Q: The target is a YqcC family protein with this sequence: MRHREEIILQITDAIEGELRRLELWELHTPAPEALLSEQPFCFDTLTFTQWLQWIFLVRVRKTITNGLPLPTRSDIHPLAEHVFADLDFDSAALLKSIKRFDRAISQSPDDTGSP

The starting binder is a nanobody: QVQLVESGGGLVQAGGSLRLSCAASGRTSSLVQVGWFRQAPGKEREIVGAIDLLVSIIYYADSVRGRVTISRDYAQNTVYLQMNSLKPEDTAVYYCAAAVNIDSALVLLPEEVDYWGQGTQVTVSS

Predicted structure:
């Protein structure tokens, strides 16, 4: 596993850790229909923290563990910051981890590698 | 069923820009990933880039990174590929592609594509 992929997996673990600390980590998956929303981030069927757990983390981890190329752009932090501003929980560490994810994904290593 | 229609192809001089559009119709609520592939004469079809609609994360192939941008218009169910600083090597038929597999990885693989568009020709002259 490459160093950048290890860093991104550590960030996903930090995001999971914050969801668990905040008591937002769920034991049971949402109904299948909730995962098929037409809306961005499934905002009409999922809370943002449910979307993090059941969509975002699952897909990021699968990409890395299957040895697939990483995404090259992520800009999730501004939405997270907006959503969490209206919620009453201690979101600072979770927001920091999301920002760190965006930076790690969007940081361009040398483009000489083949996809 | 989903139908994908590309537009915006054509002839452009090297260094120029083009914006391709992929309009989706039908049961578009099932789409998880939408992206662009291209195929030059005598070469295999290759990914250009894709957007994951559920996580709003984008992949760009190394050969085009820094020169292309993918964006979307939710109201019109349209995904755009803006290509800048075009080179003769970018000459190809460009295909819109979409997948419905919610458990897919963040990179759109050609074997996981469920719907292909007809393709639009992009020709970059020197």
């Amino acid at each position: 596993m490459r160093h950048r992929e290890e860093i991104i997996l550590q960030i996903t673990d930090a995001i999971e850790g914050e969801l668990r600390r905040l008591e937002l980590w769920e034991l049971h998956t949402p109904a299948p229909e909730a995962l098929l929303s037409e809306q961005p981030f499934c905002f009409d069927t999922l809370t943002f923290t449910q979307w993090l757990q059941w969509i975002f983390l699952v897909r990021v981890r699968k990409t890395i563990t299957n040895g697939l190329p990483l995404p090259t752009r992520s800009d999730i932090h501004p939405l997270a910051e907006h959503v969490f501003a209206d919620l009453d929980f201690d979101s600072a560490a979770l927001l920091k981890s999301i920002k760190r994810f965006d930076r790690a994904i969007s940081q361009s290593p040398d483009d000489t590698g083949s996809p | 069923q989903v139908q994908l229609v590309e537009s915006g192809g054509g002839l452009v001089q090297a260094g120029g820009s083009l914006r391709l559009s992929c309009a989706a119709s039908g049961r578009t609520s099932s789409l998880v990933q939408v992206g662009w592939f291209r195929q030059a004469p005598g070469k295999e079809r290759e990914i250009v880039g894709a957007i994951d609609l559920l996580v709003s994360i984008i992949y760009y192939a190394d050969s085009v990174r820094g020169r292309v941008t993918i964006s979307r218009d939710y109201a019109q169910n349209t995904v755009y590929l803006q290509m800048n600083s075009l080179k003769p090597e970018d000459t190809a038929v460009y295909y819109c592609a979409a997948a419905v597999n919610i458990d897919s990885a963040l990179v759109l693989l050609p074997e996981e594509v469920d719907y292909w568009g007809q393709g639009t020709q992009v020709t970059v002259s020197s």

Where do they meet?

A: The nanobody's CDR2 and CDR3 loops face a target helix around Arg59 and the following stretch, Leu68 to Ile76, with a target loop around Phe41 alongside. Numbering is sequential along each chain, without an antibody scheme. All structures and effects on binding here are computed, not measured.

Q: The first trial changes binder Ile58 to Phe and Tyr59 to Gly, in CDR2. Ile58 pairs its backbone with target Thr72 and Arg73, while Tyr59 rests on target Pro69 and Pro71. What happens?

A: The pair is predicted to be strongly deleterious, and no reliable pose emerges. Glycine removes a ring and may loosen the paired strand, but neither change can be blamed alone.

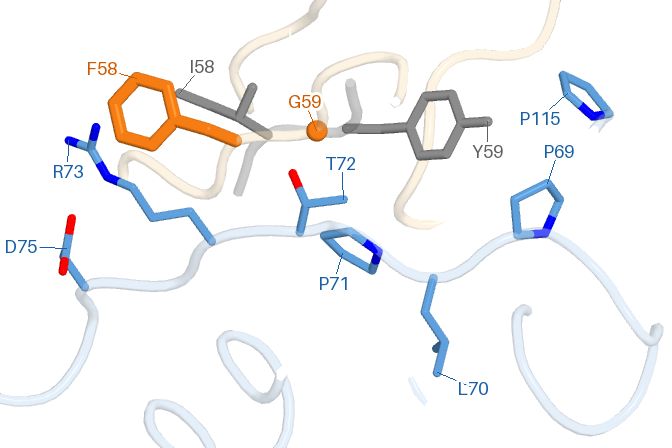
Ile58 to Phe and Tyr59 to Gly, with old side chains gray, new ones orange, and target residues, including Pro69 to Arg73, blue. Each close-up shows one of several predicted models, with close polar atoms joined by dashes; the text goes by what most predictions agree on, which may be fewer bonds.

Q: And Ile58 to Ala alone, at that same backbone pairing?

A: It is computed to be unfavorable, with the binder's placement uncertain. Alanine can make the same backbone hydrogen bonds, so the branched isoleucine may help by holding the strand extended.

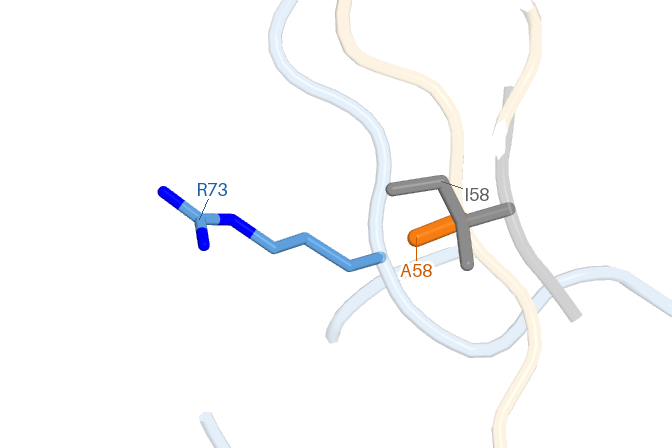
Ile58 to Ala beside target Arg73.

Q: Binder Ser56 lies against target Phe41. What about Ser56 to Gly?

A: The prediction is neutral, so serine stays. Glycine only grazes target Arg73, while binder Leu54 takes up contact with target Phe41. Other contacts come and go, perhaps balancing out.

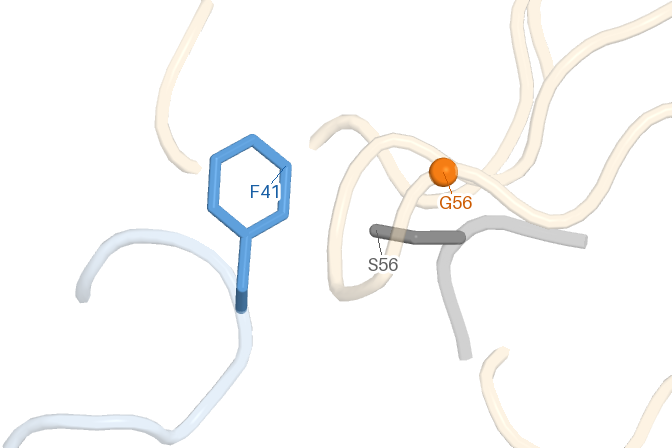
Ser56 to Gly beside target Phe41.

Q: Binder Ile57 sits among target Phe56, Pro71, Ile76 and Phe101. How does Ile57 to Thr fare?

A: It is predicted to be beneficial and enters the working design. Threonine keeps target Pro71 and reaches Ser74, giving up the other hydrophobic partners. Its hydroxyl may suit that polar edge, though the contacts do not clearly explain the gain.

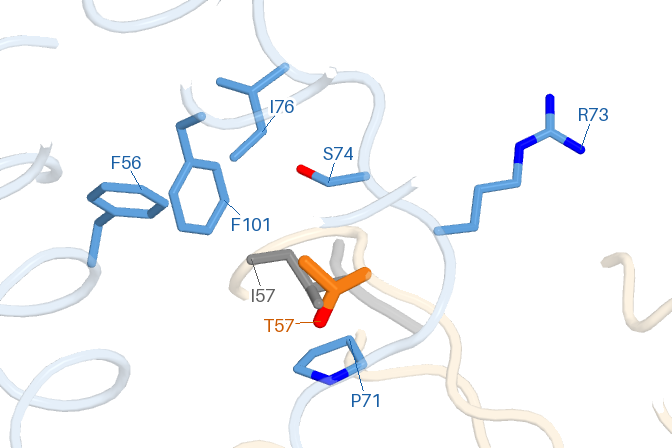
Ile57 to Thr among target Phe56, Pro71, Ser74, Ile76 and Phe101.

Q: Next come Tyr59 to Thr and, in CDR3, Ser104 to Lys. The tyrosine covers target Pro69 and Pro71, and the serine hydrogen-bonds to target Arg59 through backbone and side chain.

A: Together they are computed to be strongly unfavorable. Threonine hardly reaches target Pro71 and Thr72, and lysine keeps only the backbone bond. Both trials removing Tyr59 fare badly, suggesting that its ring matters against the prolines, but neither isolates it.

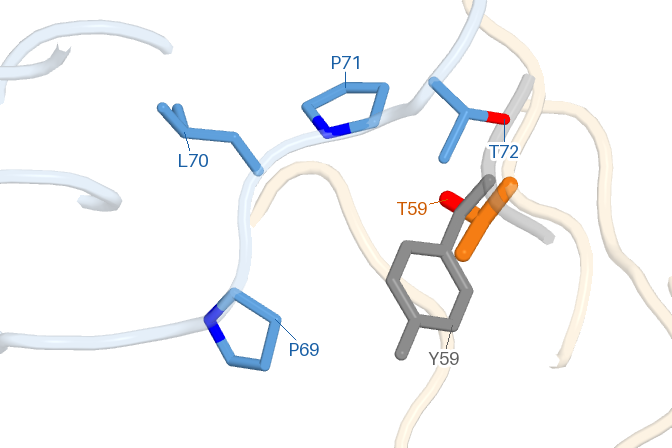
Tyr59 to Thr beside target Pro69, Leu70, Pro71 and Thr72.

Q: Binder Val55 now touches target Phe56 and Arg59. What does Val55 to Met do?

A: This change is computed to be favorable and is carried forward. Methionine rests on target Phe56, and binder Val107 gains target Leu70 and Pro71, although binder Ala105 leaves target Thr63. The longer, flexible side chain may let both loops settle better.

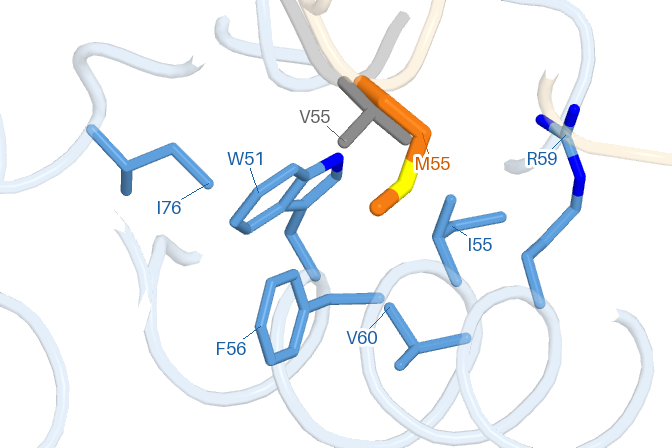
Val55 to Met near target Trp51, Phe56 and Arg59.

Q: Binder Asp103, in CDR3, only brushes target Lys62. What about Asp103 to Glu?

A: It is predicted to be neutral and is not kept. Glutamate is just as peripheral, which probably makes the two acids interchangeable, even though binder Arg65 gains a hydrogen bond to target Ser108.

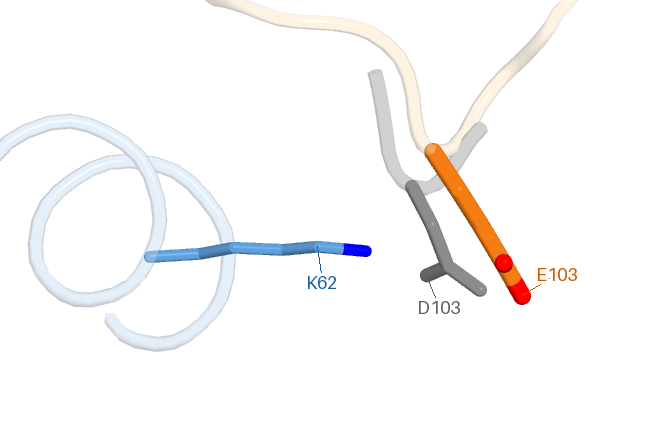
Asp103 to Glu beside target Lys62.

Q: In CDR1, Gln33 makes only glancing contact with target Arg59. What follows from Gln33 to Tyr?

A: A strongly deleterious effect is predicted, without a dependable model of the complex. The old contact does not explain this; perhaps the bulky ring disturbs the neighboring binder loops.

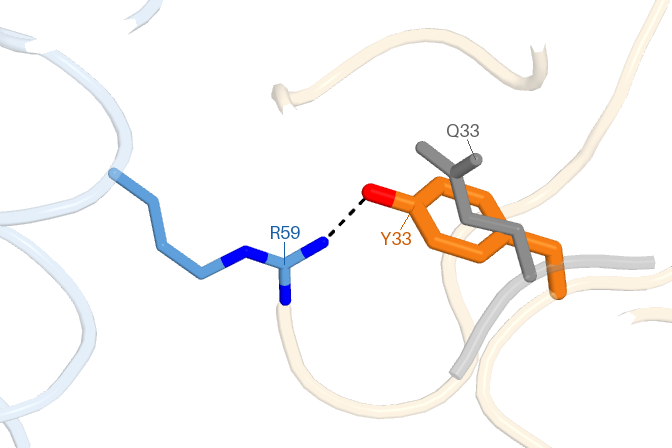
Gln33 to Tyr near target Arg59.

Q: Binder Leu106 nestles against target Arg59, Val60, Thr63 and Pro71, with a backbone hydrogen bond to Thr63. How does Leu106 to Pro do?

A: It is computed to be strongly unfavorable. Proline still touches target Thr63 and Pro71, but loses Arg59, Val60 and the hydrogen bond, and binder Ile58 loses a bond to target Thr72. Proline's short reach and constrained backbone, which lacks an amide hydrogen, are plausible causes.

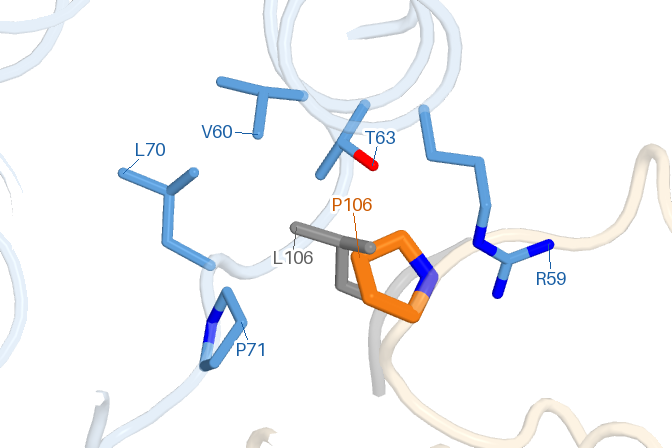
Leu106 to Pro among target Arg59, Val60, Thr63 and Pro71.

Q: Binder Leu54 has a backbone hydrogen bond to target Trp51. And Leu54 to Ile?

A: That comes out neutral in the prediction, and leucine remains. Isoleucine skims the target around Phe41 and Trp51, while binder Leu109 picks up target Leu68. The side chain here does not seem tightly fitted.

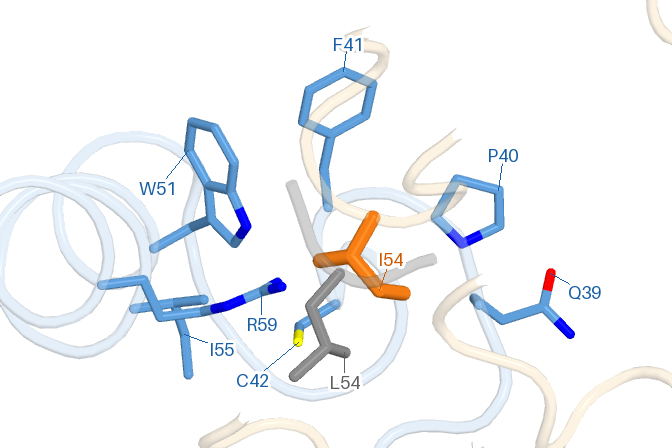
Leu54 to Ile near target Pro40, Phe41, Trp51 and Ile55.

Q: Binder Asp52, in CDR2, forms a salt bridge with target Arg59. What about Asp52 to Trp?

A: The change is predicted to be strongly deleterious, and the binder cannot be placed with confidence. Tryptophan removes the arginine's charge partner and adds considerable bulk; either could be responsible.

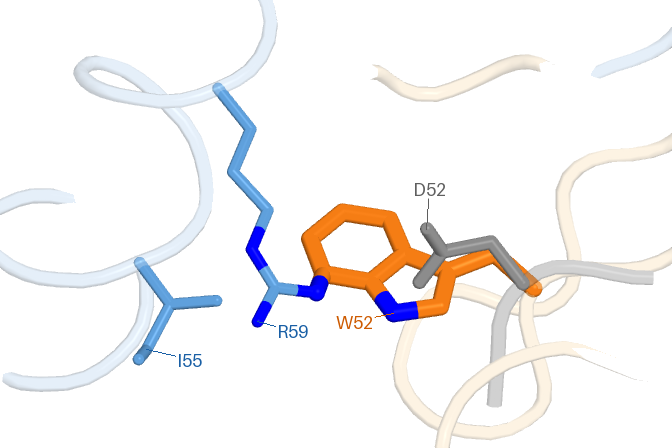
Asp52 to Trp beside target Ile55 and Arg59.

Q: Binder Val107 lies along target Pro69, Leu70 and Pro71. What happens with Val107 to Asp?

A: The computed effect is strongly unfavorable, leaving no trustworthy pose. A carboxylate would probably have to shed water against this nonpolar stretch with nothing to compensate its charge.

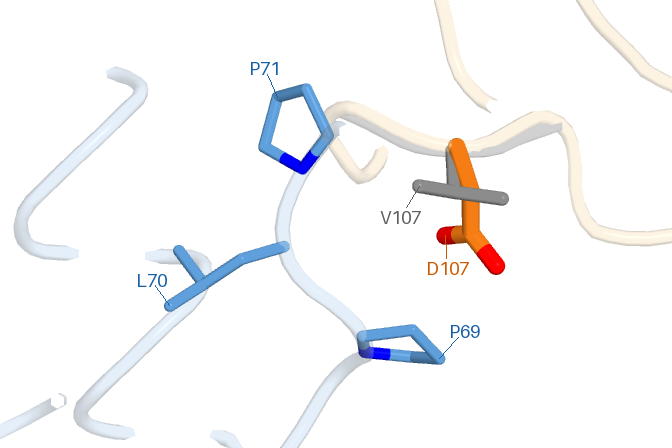
Val107 to Asp beside target Pro69, Leu70 and Pro71.

Q: Now take Thr28 to Lys with Thr57 to Met. Thr28, in CDR1, has no consistent partner, while Thr57 touches target Pro71 and Ser74.

A: The pair is predicted to be beneficial, and both join the working design. Lysine only grazes target Glu38. Methionine keeps threonine's partners and recovers target Phe56 and Phe101, while binder Leu54 gains a backbone pairing with target Phe41. An unbranched chain may reach those rings more comfortably than the original isoleucine, though the two changes are not tested separately.

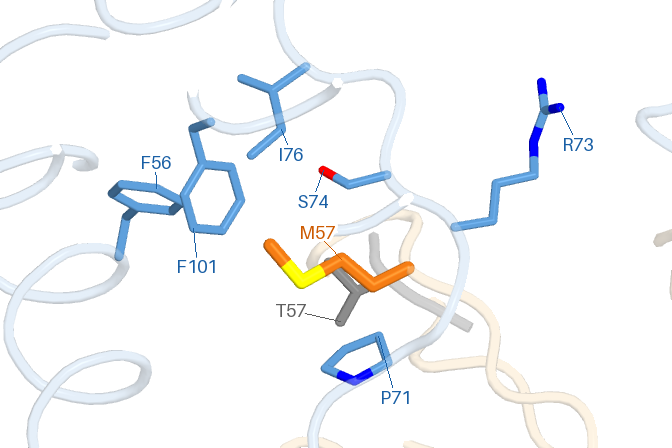
Thr57 to Met among target Phe56, Pro71, Ser74 and Phe101.

Q: With binder Leu54 now paired to the backbone of target Phe41, what does Leu54 to Arg do?

A: It is predicted to be neutral, so it is set aside. Arginine keeps the pairing, adds hydrogen bonds with target Leu35 and Trp51, and touches target Ser37, Cys42 and Ile55. It also brings positive charge near target Arg59, which may cancel those gains.

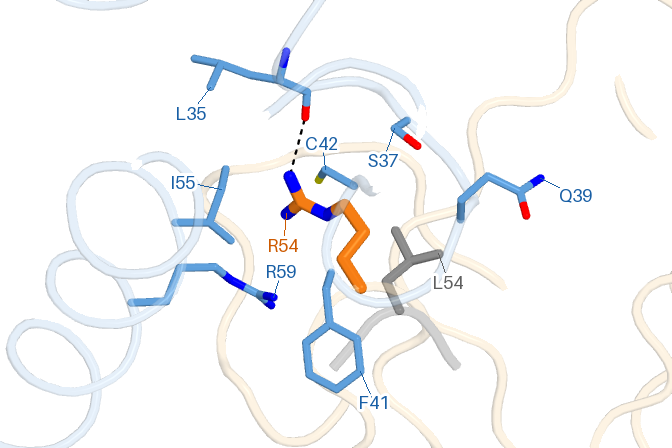
Leu54 to Arg near target Leu35, Phe41, Ile55 and Arg59.

Q: In CDR3, Ile102 rests on target Leu36, and Leu109 skims target Leu68 and Pro69. What about Ile102 to Leu with Leu109 to Asp?

A: The predicted result is neutral, and neither is retained. Leu102 keeps the same partner, Asp109 has no lasting contact, and binder Arg65 meets target Pro109. Position 109 may tolerate a charge because it can stay in water at the rim.

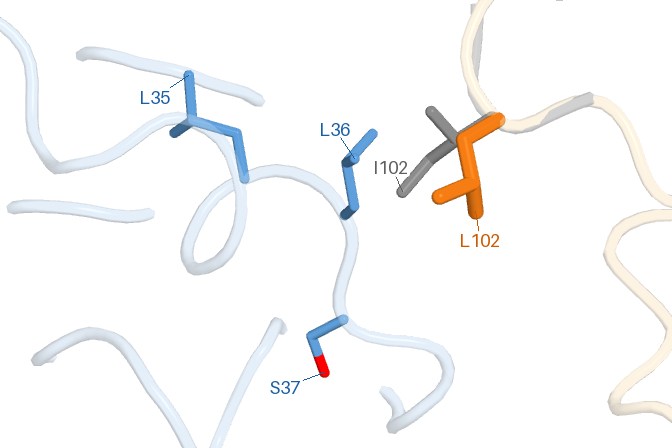
Ile102 to Leu beside target Leu35, Leu36 and Ser37.

Q: Binder Ala105 hydrogen-bonds through its backbone to target Arg59. How does Ala105 to Val fare?

A: It is computed to be unfavorable. Valine touches target Leu68, but the hydrogen bond disappears and binder Val107 loses target Pro71. The branched side chain probably nudges the loop out of position.

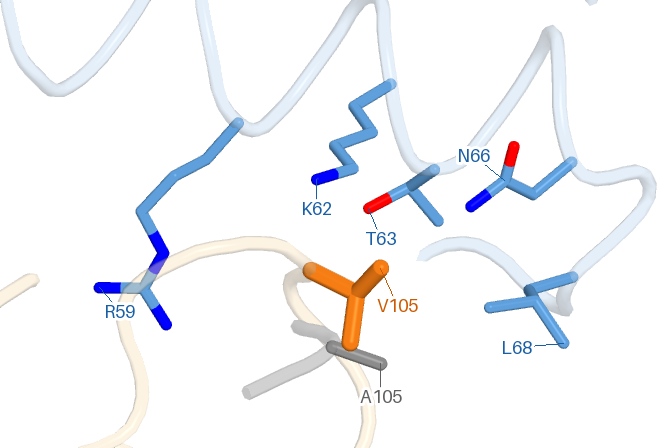
Ala105 to Val near target Arg59, Thr63 and Leu68.

Q: Binder Ser104 by now makes only faint contact with target Arg59. What about Ser104 to Phe?

A: A beneficial effect is predicted, and the working design takes it. Phenylalanine lies against target Arg59, Lys62, Thr63, Asn66 and Leu68, with backbone hydrogen bonds to Arg59 and Thr63. The carbon portions of these mostly polar side chains likely give the ring a broad surface to cover.

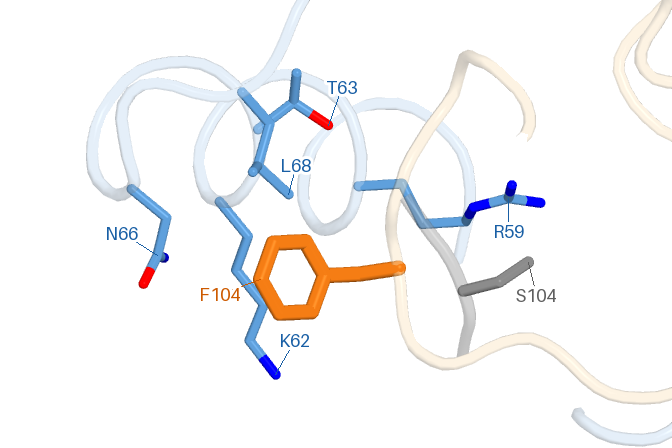
Ser104 to Phe among target Arg59, Lys62, Thr63, Asn66 and Leu68.

Q: Binder Leu53 brushes target Pro40, while Leu54 touches target Gln39 and pairs with Phe41. What follows from Leu53 to Gln with Leu54 to Phe?

A: They are computed to be strongly unfavorable and are dropped. Glutamine stays marginal, while phenylalanine keeps the pairing and meets target Cys42 and Ile55. Binder Ser56 gains a backbone bond with target Asp75, but binder Ser30 loses its hydrogen bond to target Glu38. The loops may shift, though the contacts explain neither the size of the loss nor which change causes it.

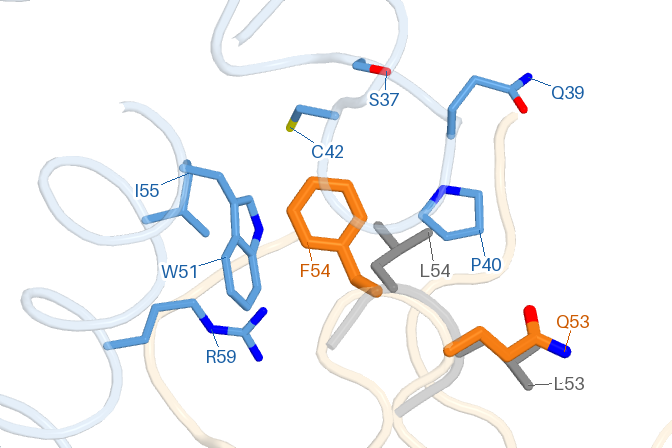
Leu53 to Gln and Leu54 to Phe near target Gln39, Pro40, Cys42 and Ile55.

Q: Which design is best overall?

A: The one carrying Thr28 to Lys, Val55 to Met, Ile57 to Met (by way of threonine) and Ser104 to Phe. It is computed to be far more favorable than the start, with a confidently modelled interface. Its sequence is: QVQLVESGGGLVQAGGSLRLSCAASGRKSSLVQVGWFRQAPGKEREIVGAIDLLMSMIYYADSVRGRVTISRDYAQNTVYLQMNSLKPEDTAVYYCAAAVNIDFALVLLPEEVDYWGQGTQVTVSS

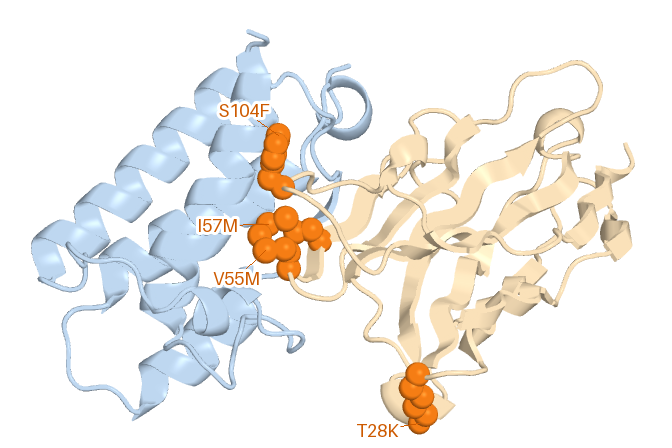
The final complex, with the target pale blue, the binder pale orange, and side chains that differ from the start as orange spheres.

Q: What does this target want from a binder?

A: In CDR2, the predictions favor an acidic Asp52 opposite target Arg59, and flexible, nonpolar methionines at 55 and 57 around target Phe56, though Met57 is supported only together with Lys28. They also favor a strand-forming Ile58 pairing with target Thr72 and Arg73, and probably an aromatic Tyr59 over target Pro71.

In CDR3, they favor a broad Phe104 against the target helix, a small Ala105, and hydrophobic Leu106 and Val107 covering target Val60 and Pro69 to Pro71. Binder positions 54, 56, 102, 103 and 109 accept some changes with no predicted gain.

They argue against large rings at binder positions 33 and 52, alanine at 58, branching at 105, proline at 106, an acid at 107, and Gln53 combined with Phe54. Added contact appears most useful where it leaves the salt bridge, the backbone pairing and the neighboring hydrophobic packing intact.